User: The target is the plasmid mobilization relaxosome protein MobC from Chitinophaga: MIMEREKKSKGLQLPHVVPIRISKEKHRELSDLLQHSHCRSMSELLRNIIDNRKIVVEHWDQGSRLLLEELALIRKEIQSIGVNINQATRRVNSEKQPADRISHALDIVRFFHHADERITRLFTLMAKLSERW

The starting design is a 71-residue minibinder: MSDAFIALVKSLLLEFIDKVEAKENDPDVPPGQRKIPRALRREFVALVADLDEWARLRKRHKKKRRKSRKR

Predicted structure:
């Protein structure tokens, strides 16, 4: 059965709040459905279900989804390295002893080396995306 | 990692952002499948911002080395 896609663009004022508690398993199920749907929030998803509306499900290319997940991990690692570089830079700026300043500067060099590894993985991912496009 | 290499990586990411935007707006792509290209675009944009920050940090490090040599 093919689910029909329908765009909902109308804003509504919704004054009533109904709090609910759900199991961890049901929360995981609804979160997975939300991620693959056109809905922008769990509230929108639940309202569509309550109104007995068809939920348009986005059919992801499995290969593209795996690449997106890998990209997100690479970005997190690059961001973490950036935080470490910023912290090491502040230590260089505040340190007065030349030997200690050199030590902090070496940490920055090491962090950039780790970033090279992540950039290599990024290029590999971009090459895979290019093959699909 | 050199400034020239960072600029190359940024240039390639910007090119990919353009390709992803084309996919996001492609009339042949079902509307329900546009969430993936949208997410990819957001990740590439964030990476460009991260590379810009690294370029700023590298410029500050390079500037301090030159001042040390003048003494």
């Amino acid at each position: 059965m093919i689910m029909e896609r329908e765009k909902k663009s109308k804003g509504l004022q919704l004054p009533h709040v109904v709090p609910i508690r759900i199991s961890k398993e049901k929360h995981r199920e609804l979160s997975d459905l939300l991620q693959h749907s056109h809905c922008r929030s769990m509230s929108e998803l639940l309202r569509n279900i309550i109104d007995n509306r068809k939920i348009v499900v986005e059919h992801w290319d499995q290969g593209s989804r795996l690449l997106l997940e890998e990209l997100a991990l690479i970005r997190k690692e690059i961001q973490s390295i950036g935080v470490n570089i910023n912290q090491a830079t502040r230590r260089v700026n505040s340190e007065k002893q030349p030997a200690d300043r050199i030590s902090h500067a070496l940490d920055i060099v090491r962090f950039f080396h780790h970033a090279d590894e992540r950039i290599t993985r990024l290029f590999t991912l971009m090459a895979k995306l290019s093959e699909r496009w | 990692m050199s400034d020239a290499f960072i600029a190359l990586v940024k240039s390639l990411l910007l090119e990919f952002i353009d390709k992803v935007e084309a996919k996001e707006n492609d009339p042949d792509v079902p509307p329900g499948q546009r969430k993936i290209p949208r997410a990819l675009r957001r990740e590439f944009v964030a990476l460009v911002a991260d590379l810009d920050e690294w370029a700023r940090l590298r410029k500050r490090h390079k500037k301090k080395r030159r001042k040390s040599r003048k003494r």

How does it sit on the target?

Expert: The binder has two helices, but the calculation finds no reliable placement for them on MobC. All structures and binding effects here are computed, not measured. Each mutant is built on, and compared with, the best design so far, called the template.

User: What happens with M1E, K35L, L51K and R60G?

Expert: The set is disfavored by the calculation, so the starting design remains the template. Met1 opens the binder and the other sites lie in its second helix. Neither design docks convincingly, so contacts cannot explain the result.

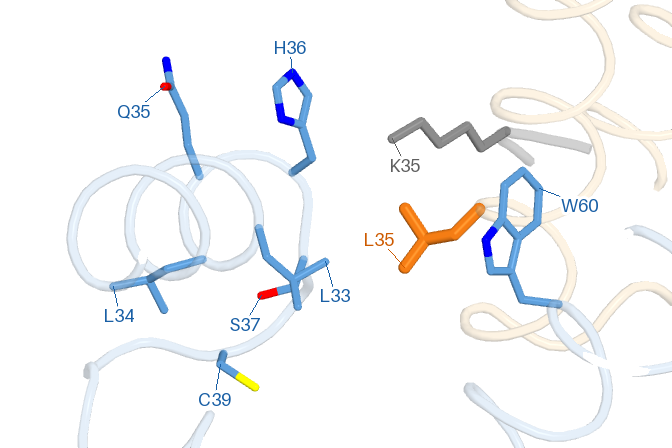
K35L near target Gln35, Ser37 and Trp60, with the old side chain gray, the new one orange and target residues blue. Throughout, dashed lines are the polar contacts of just the one model drawn; only those that persist from model to model count as bonds in the text.

User: And H61F?

Expert: Computed binding goes up sharply, and this becomes the template. The binder now takes a definite position, with Phe61 on its second helix against target Ile108 and Phe112. A nonpolar ring probably suits that greasy patch better than polar histidine.

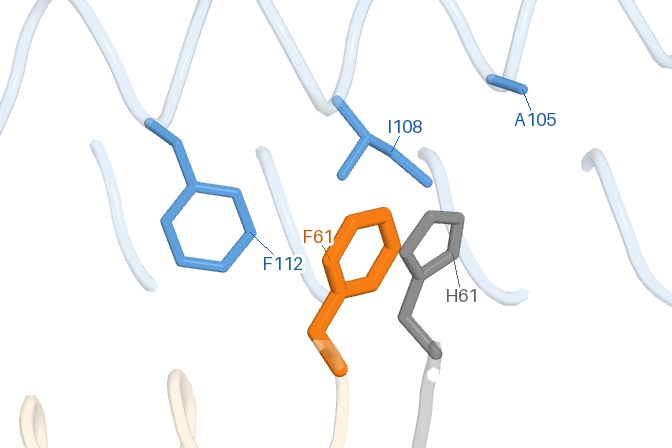
H61F beside target Ala105, Ile108 and Phe112.

User: What about P37F, L40F and D50V?

Expert: Together they are predicted to boost binding greatly, and all are carried forward. Along the second helix, Phe37 reaches target Trp60 and Trp133, where proline had no lasting contact. Phe40 keeps leucine's contacts with target Leu67 and Leu68 and adds Ser64, Leu71, Leu129 and Trp133. Val50 gives up aspartate's hydrogen bond to target Gln79 but adds packing on Ile78. More buried nonpolar surface is a likely reason, though no edit can be credited alone.

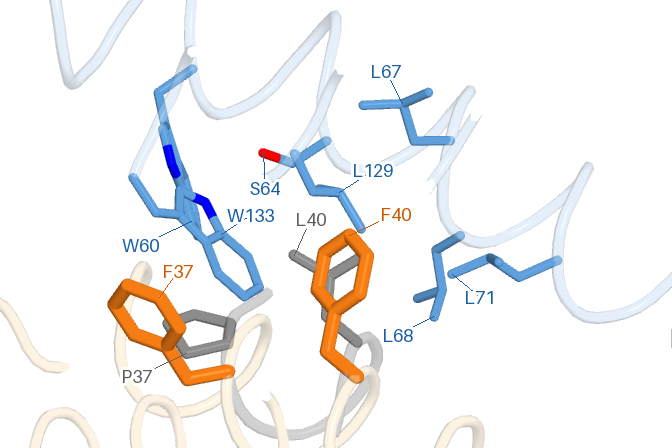
L40F and P37F among target Trp60, Leu67, Leu71 and Trp133.

User: How does F44L fare?

Expert: Predicted affinity is lower, so Phe44 stays. From the second helix its ring touches target Leu71, Leu129 and Trp133, while leucine reaches only Leu71. The smaller side chain apparently cannot span the gap.

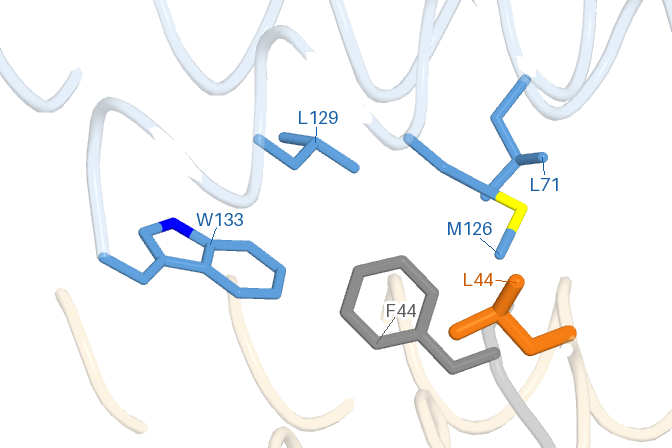
F44L with target Leu71, Leu129 and Trp133.

User: And R60S?

Expert: Computed binding hardly moves, and the template stands. The binder's Arg60 only grazes target Asn86, so serine, which makes no steady contact, seems to have little to lose.

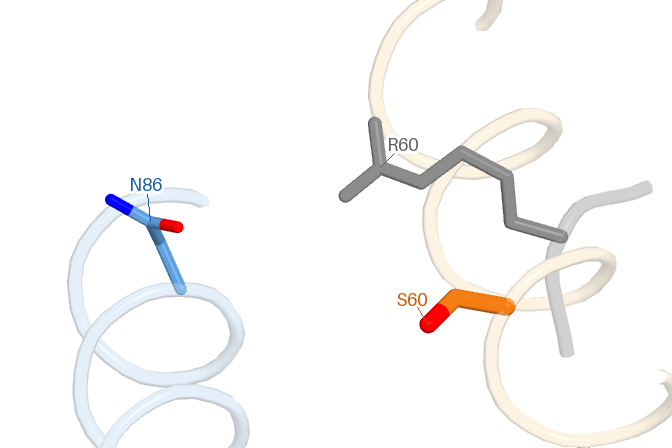
R60S near target Asn86.

User: What does F5M do?

Expert: Predicted affinity is about the same, and Phe5 is retained. This first-helix ring lies against target Ile119 and Phe123. Methionine keeps only Phe123, but binder Leu8 now meets that residue too, perhaps compensating.

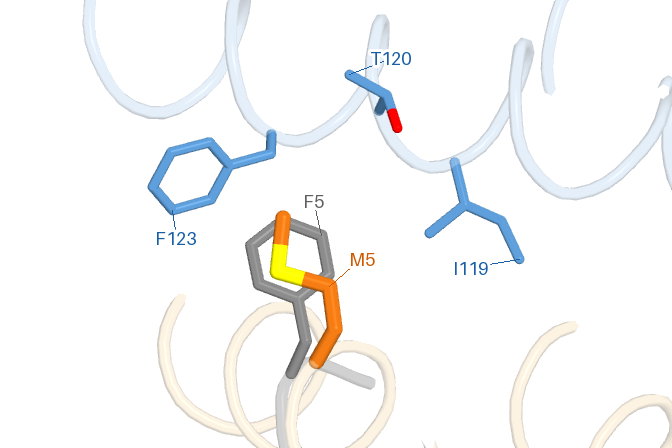
F5M beside target Ile119, Thr120 and Phe123.

User: And L51F?

Expert: The calculation has no real preference, so Leu51 stays in the second helix. Phenylalanine keeps the contact with target Ile119 and adds Ile78, while binder Leu47 loses target Leu71. Gains and losses may cancel.

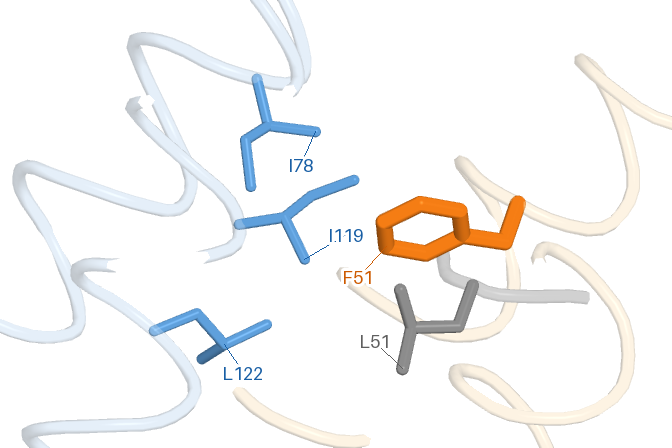
L51F with target Ile78, Ile119 and Leu122.

User: What about F16R, E53W, R58L and K64W?

Expert: This set is predicted to stabilize the complex and becomes the template. On the second helix, Trp53 meets target Gln79 and Gly82, where glutamate had no steady partner, and Leu58 rests on target Phe112, which arginine only brushed. Trp64 turns lysine's glancing contact into packing on target Thr89, Val92 and Asn93, with a hydrogen bond to Asn93. On the first helix, Arg16 keeps phenylalanine's contacts with target Met126, Ser130 and Trp133 but loses Leu129. Broader second-helix packing plausibly drives the gain.

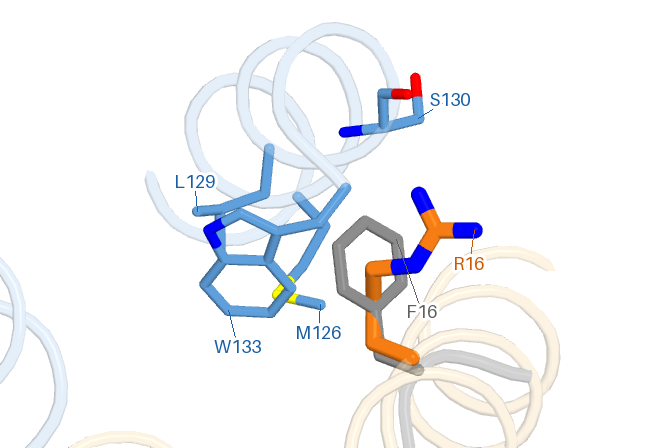
F16R near target Met126, Ser130 and Trp133, with the old binder laid onto the new pose.

User: And L13Y, K19E, E43K and L47N?

Expert: Computed binding goes down steeply, and the mutant, which has no dependable placement, is dropped. In the template, Leu13 touches target Met126, Lys19 skims target Trp133, Glu43 forms a salt bridge with target Arg75, and Leu47 lies against target Leu71, Arg75 and Leu122. Lys43 might repel that arginine, and Asn47 would put a polar group among leucines.

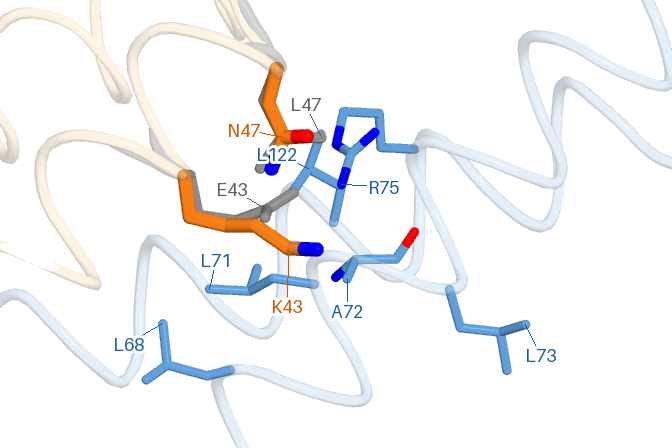
E43K and L47N near target Leu71, Arg75 and Leu122, with the mutant laid onto the template's pose.

User: How do V9A, V50D and W64R fare?

Expert: They are strongly disfavored by the calculation and are not kept. Ala9, on the first helix, loses target Leu122. Asp50 regains the hydrogen bond to target Gln79 but leaves Arg75 and Ile78. Arg64 still hydrogen-bonds to target Asn93 but leaves Thr89 and Val92. Polar bonds seem a poor substitute for packing here.

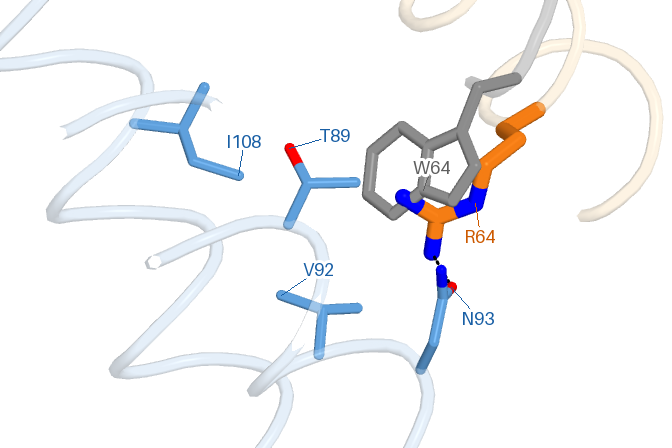
W64R beside target Thr89, Val92 and Asn93.

User: What about F5V, E43V, L57G and W64F?

Expert: Predicted affinity is far lower, so the template holds. With no reliable docking, the cause is uncertain. Val43 cannot form the salt bridge to target Arg75, Val5 offers less surface to target Phe123, and Phe64 cannot hydrogen-bond through its ring to target Asn93. Replacing Leu57, which rests on target Gly82, with glycine may also loosen the second helix.

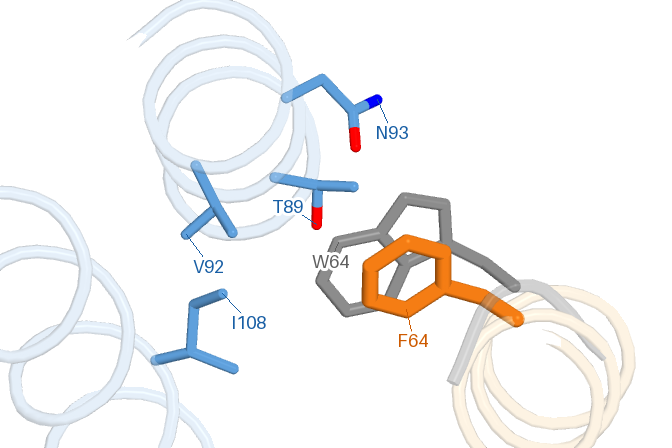
W64F near target Thr89, Val92 and Asn93, with the mutant laid onto the template's pose.

User: And V9A, L12S, W54L and W64L?

Expert: Computed binding is essentially unchanged, as is the template. Binder Trp54 spans target Ile78, Ile81, Gly82, Ile85, Phe112, Ala115 and Ile119, whereas leucine keeps only Phe112 and Ala115. Leu64 retains just target Val92, Ala9 loses target Leu122, and Ser12 loses target Phe123. Binder Met1 gains target Phe112 and Ala115, but the contacts do not really explain this tolerance.

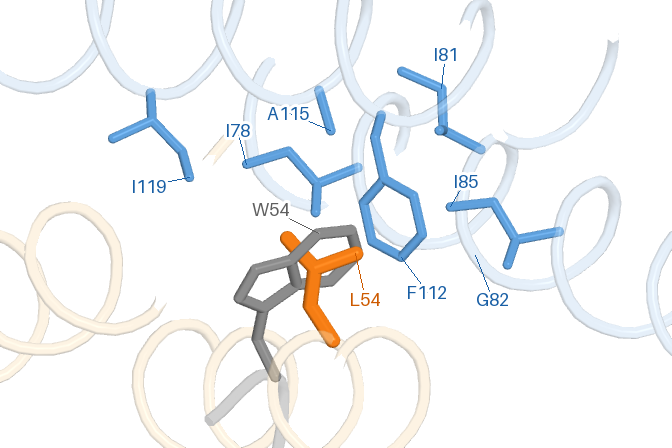
W54L among target Ile78, Ile85, Phe112 and Ile119.

User: What do L13T, I36V, F40Q and E43I do?

Expert: They are predicted to diminish binding severely and are discarded. The binder no longer settles in a clear position. Glutamine probably suits the target leucines around binder Phe40 poorly, and Ile43 cannot pair its charge with target Arg75, having none. Thr13 and Val36 shorten side chains that met target Met126 and Trp60, respectively.

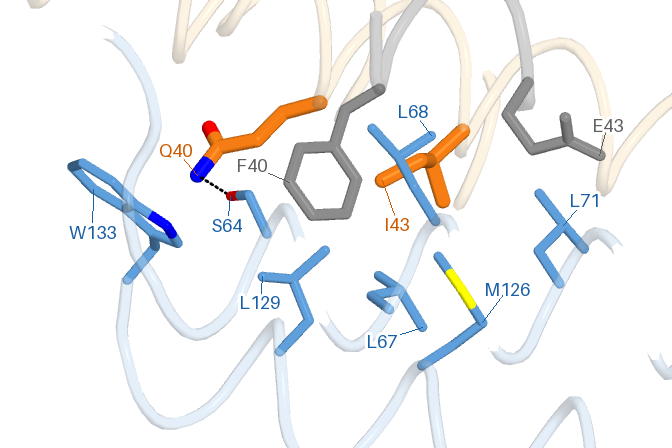
E43I and F40Q with target Leu67, Leu68, Leu71 and Trp133.

User: And L13P, Q33H, A39V and F61Y?

Expert: The combination is predicted to destabilize the complex greatly, leaving the template in place. Pro13 only skims target Met126 and may distort the first helix, where Phe5 and Val9 both lose target Phe123. His33 lacks glutamine's hydrogen bond to target Glu58. Val39 still meets target Leu68, and Tyr61 keeps target Ile108 and Phe112.

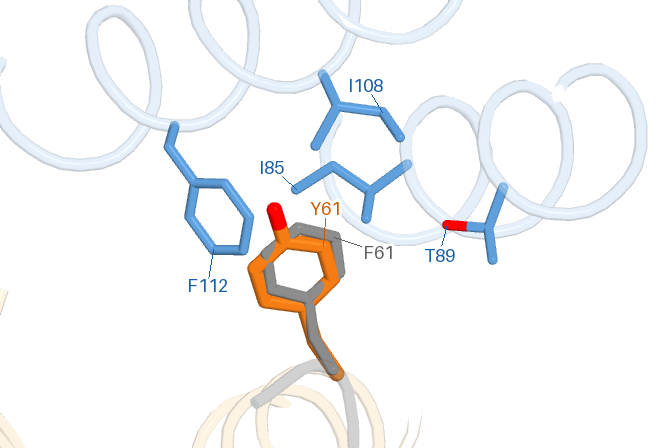
F61Y beside target Ile85, Ile108 and Phe112.

User: What about V9F, P30A and I36T?

Expert: Computed binding goes down, so none is adopted. Phe9 adds target Ile119 and Met126, but binder Phe5 loses target Ile119 and Thr120, and binder Leu8 loses target Phe123, which suggests crowding. Thr36 loses target Asp61, while loop residue 30 merely shifts a faint contact from target Cys39 to His38.

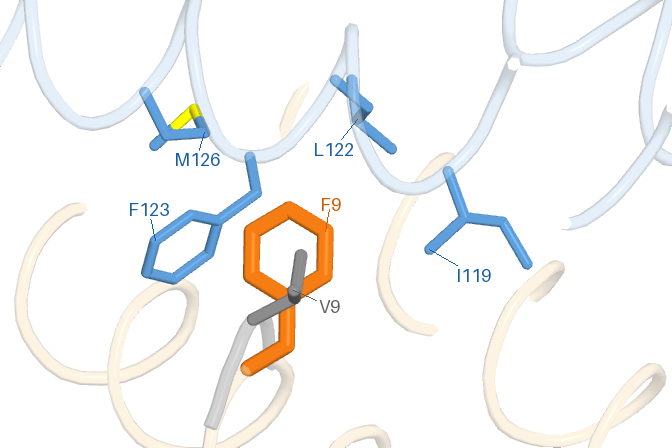
V9F among target Ile119, Leu122, Phe123 and Met126.

User: And F5Y?

Expert: Predicted affinity stays about level, and Phe5 remains. Tyrosine keeps target Ile119 and Phe123 while losing Thr120, and its hydroxyl brings no evident benefit.

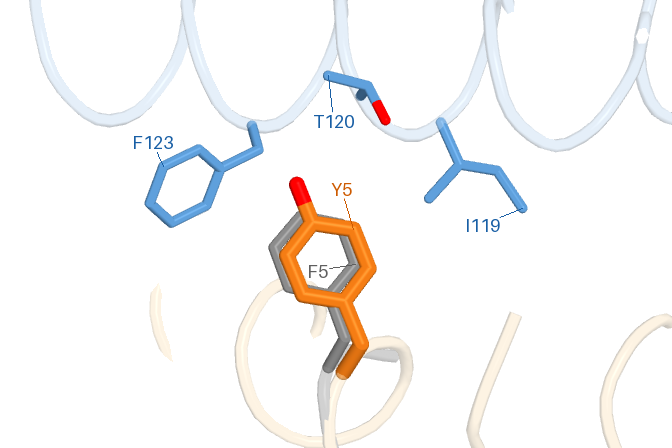
F5Y beside target Ile119, Thr120 and Phe123.

User: How do D28N, E43I and V50A fare?

Expert: They are heavily disfavored by the calculation and are left out. Asn28, in the binder's loop, loses the salt bridge to target Arg40. Ile43 lies against target Leu68, Leu71 and Ala72 but forfeits the bridge to Arg75. Ala50 only grazes target Ile78. Lost charge pairing and thinner packing could both contribute.

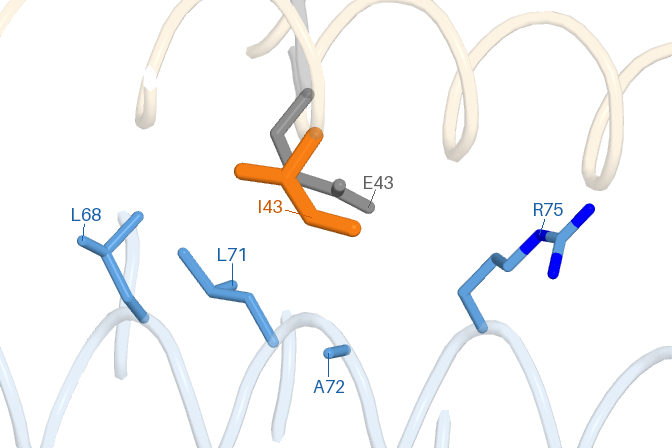
E43I with target Leu68, Leu71, Ala72 and Arg75.

User: Which design comes out best?

Expert: The predictions favor the one carrying F16R, P37F, L40F, D50V, E53W, R58L, H61F and K64W: MSDAFIALVKSLLLERIDKVEAKENDPDVPPGQRKIFRAFRREFVALVAVLDWWARLLKRFKKWRRKSRKR

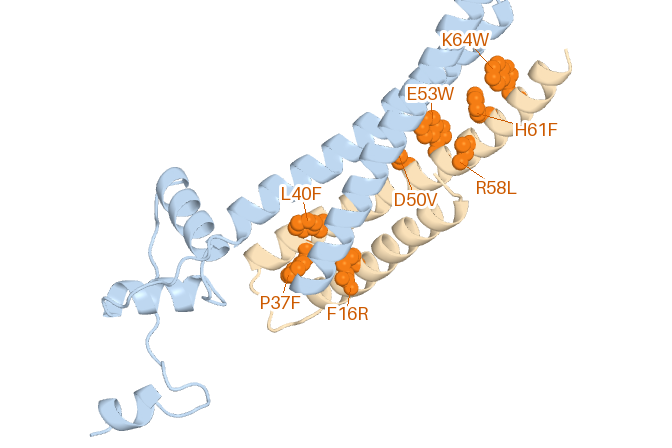
The whole final complex, target pale blue and binder pale orange, with side chains that differ from the start as orange spheres.

User: What does this target want from a binder?

Expert: The predictions favor a long nonpolar face on the binder's second helix. Single edits support Phe61 against target Ile108 and Phe112, and Phe44 against target Leu71, Leu129 and Trp133. Grouped edits support aromatic rings at binder positions 37 and 40, aliphatic side chains at 13, 47 and 50, and the set containing Trp53, Leu58 and Trp64. They also suggest keeping acidic residues at 28 and 43, opposite target Arg40 and Arg75.

There is latitude elsewhere on the binder: position 5 accepts methionine or tyrosine, 51 phenylalanine and 60 serine, and in one combination 54 and 64 accept leucine. The calculation disfavors shrinking Phe44, and it disfavors sets that put polar groups at 40, 47 or 50, a bulky ring at 9, or proline or glycine within the helices.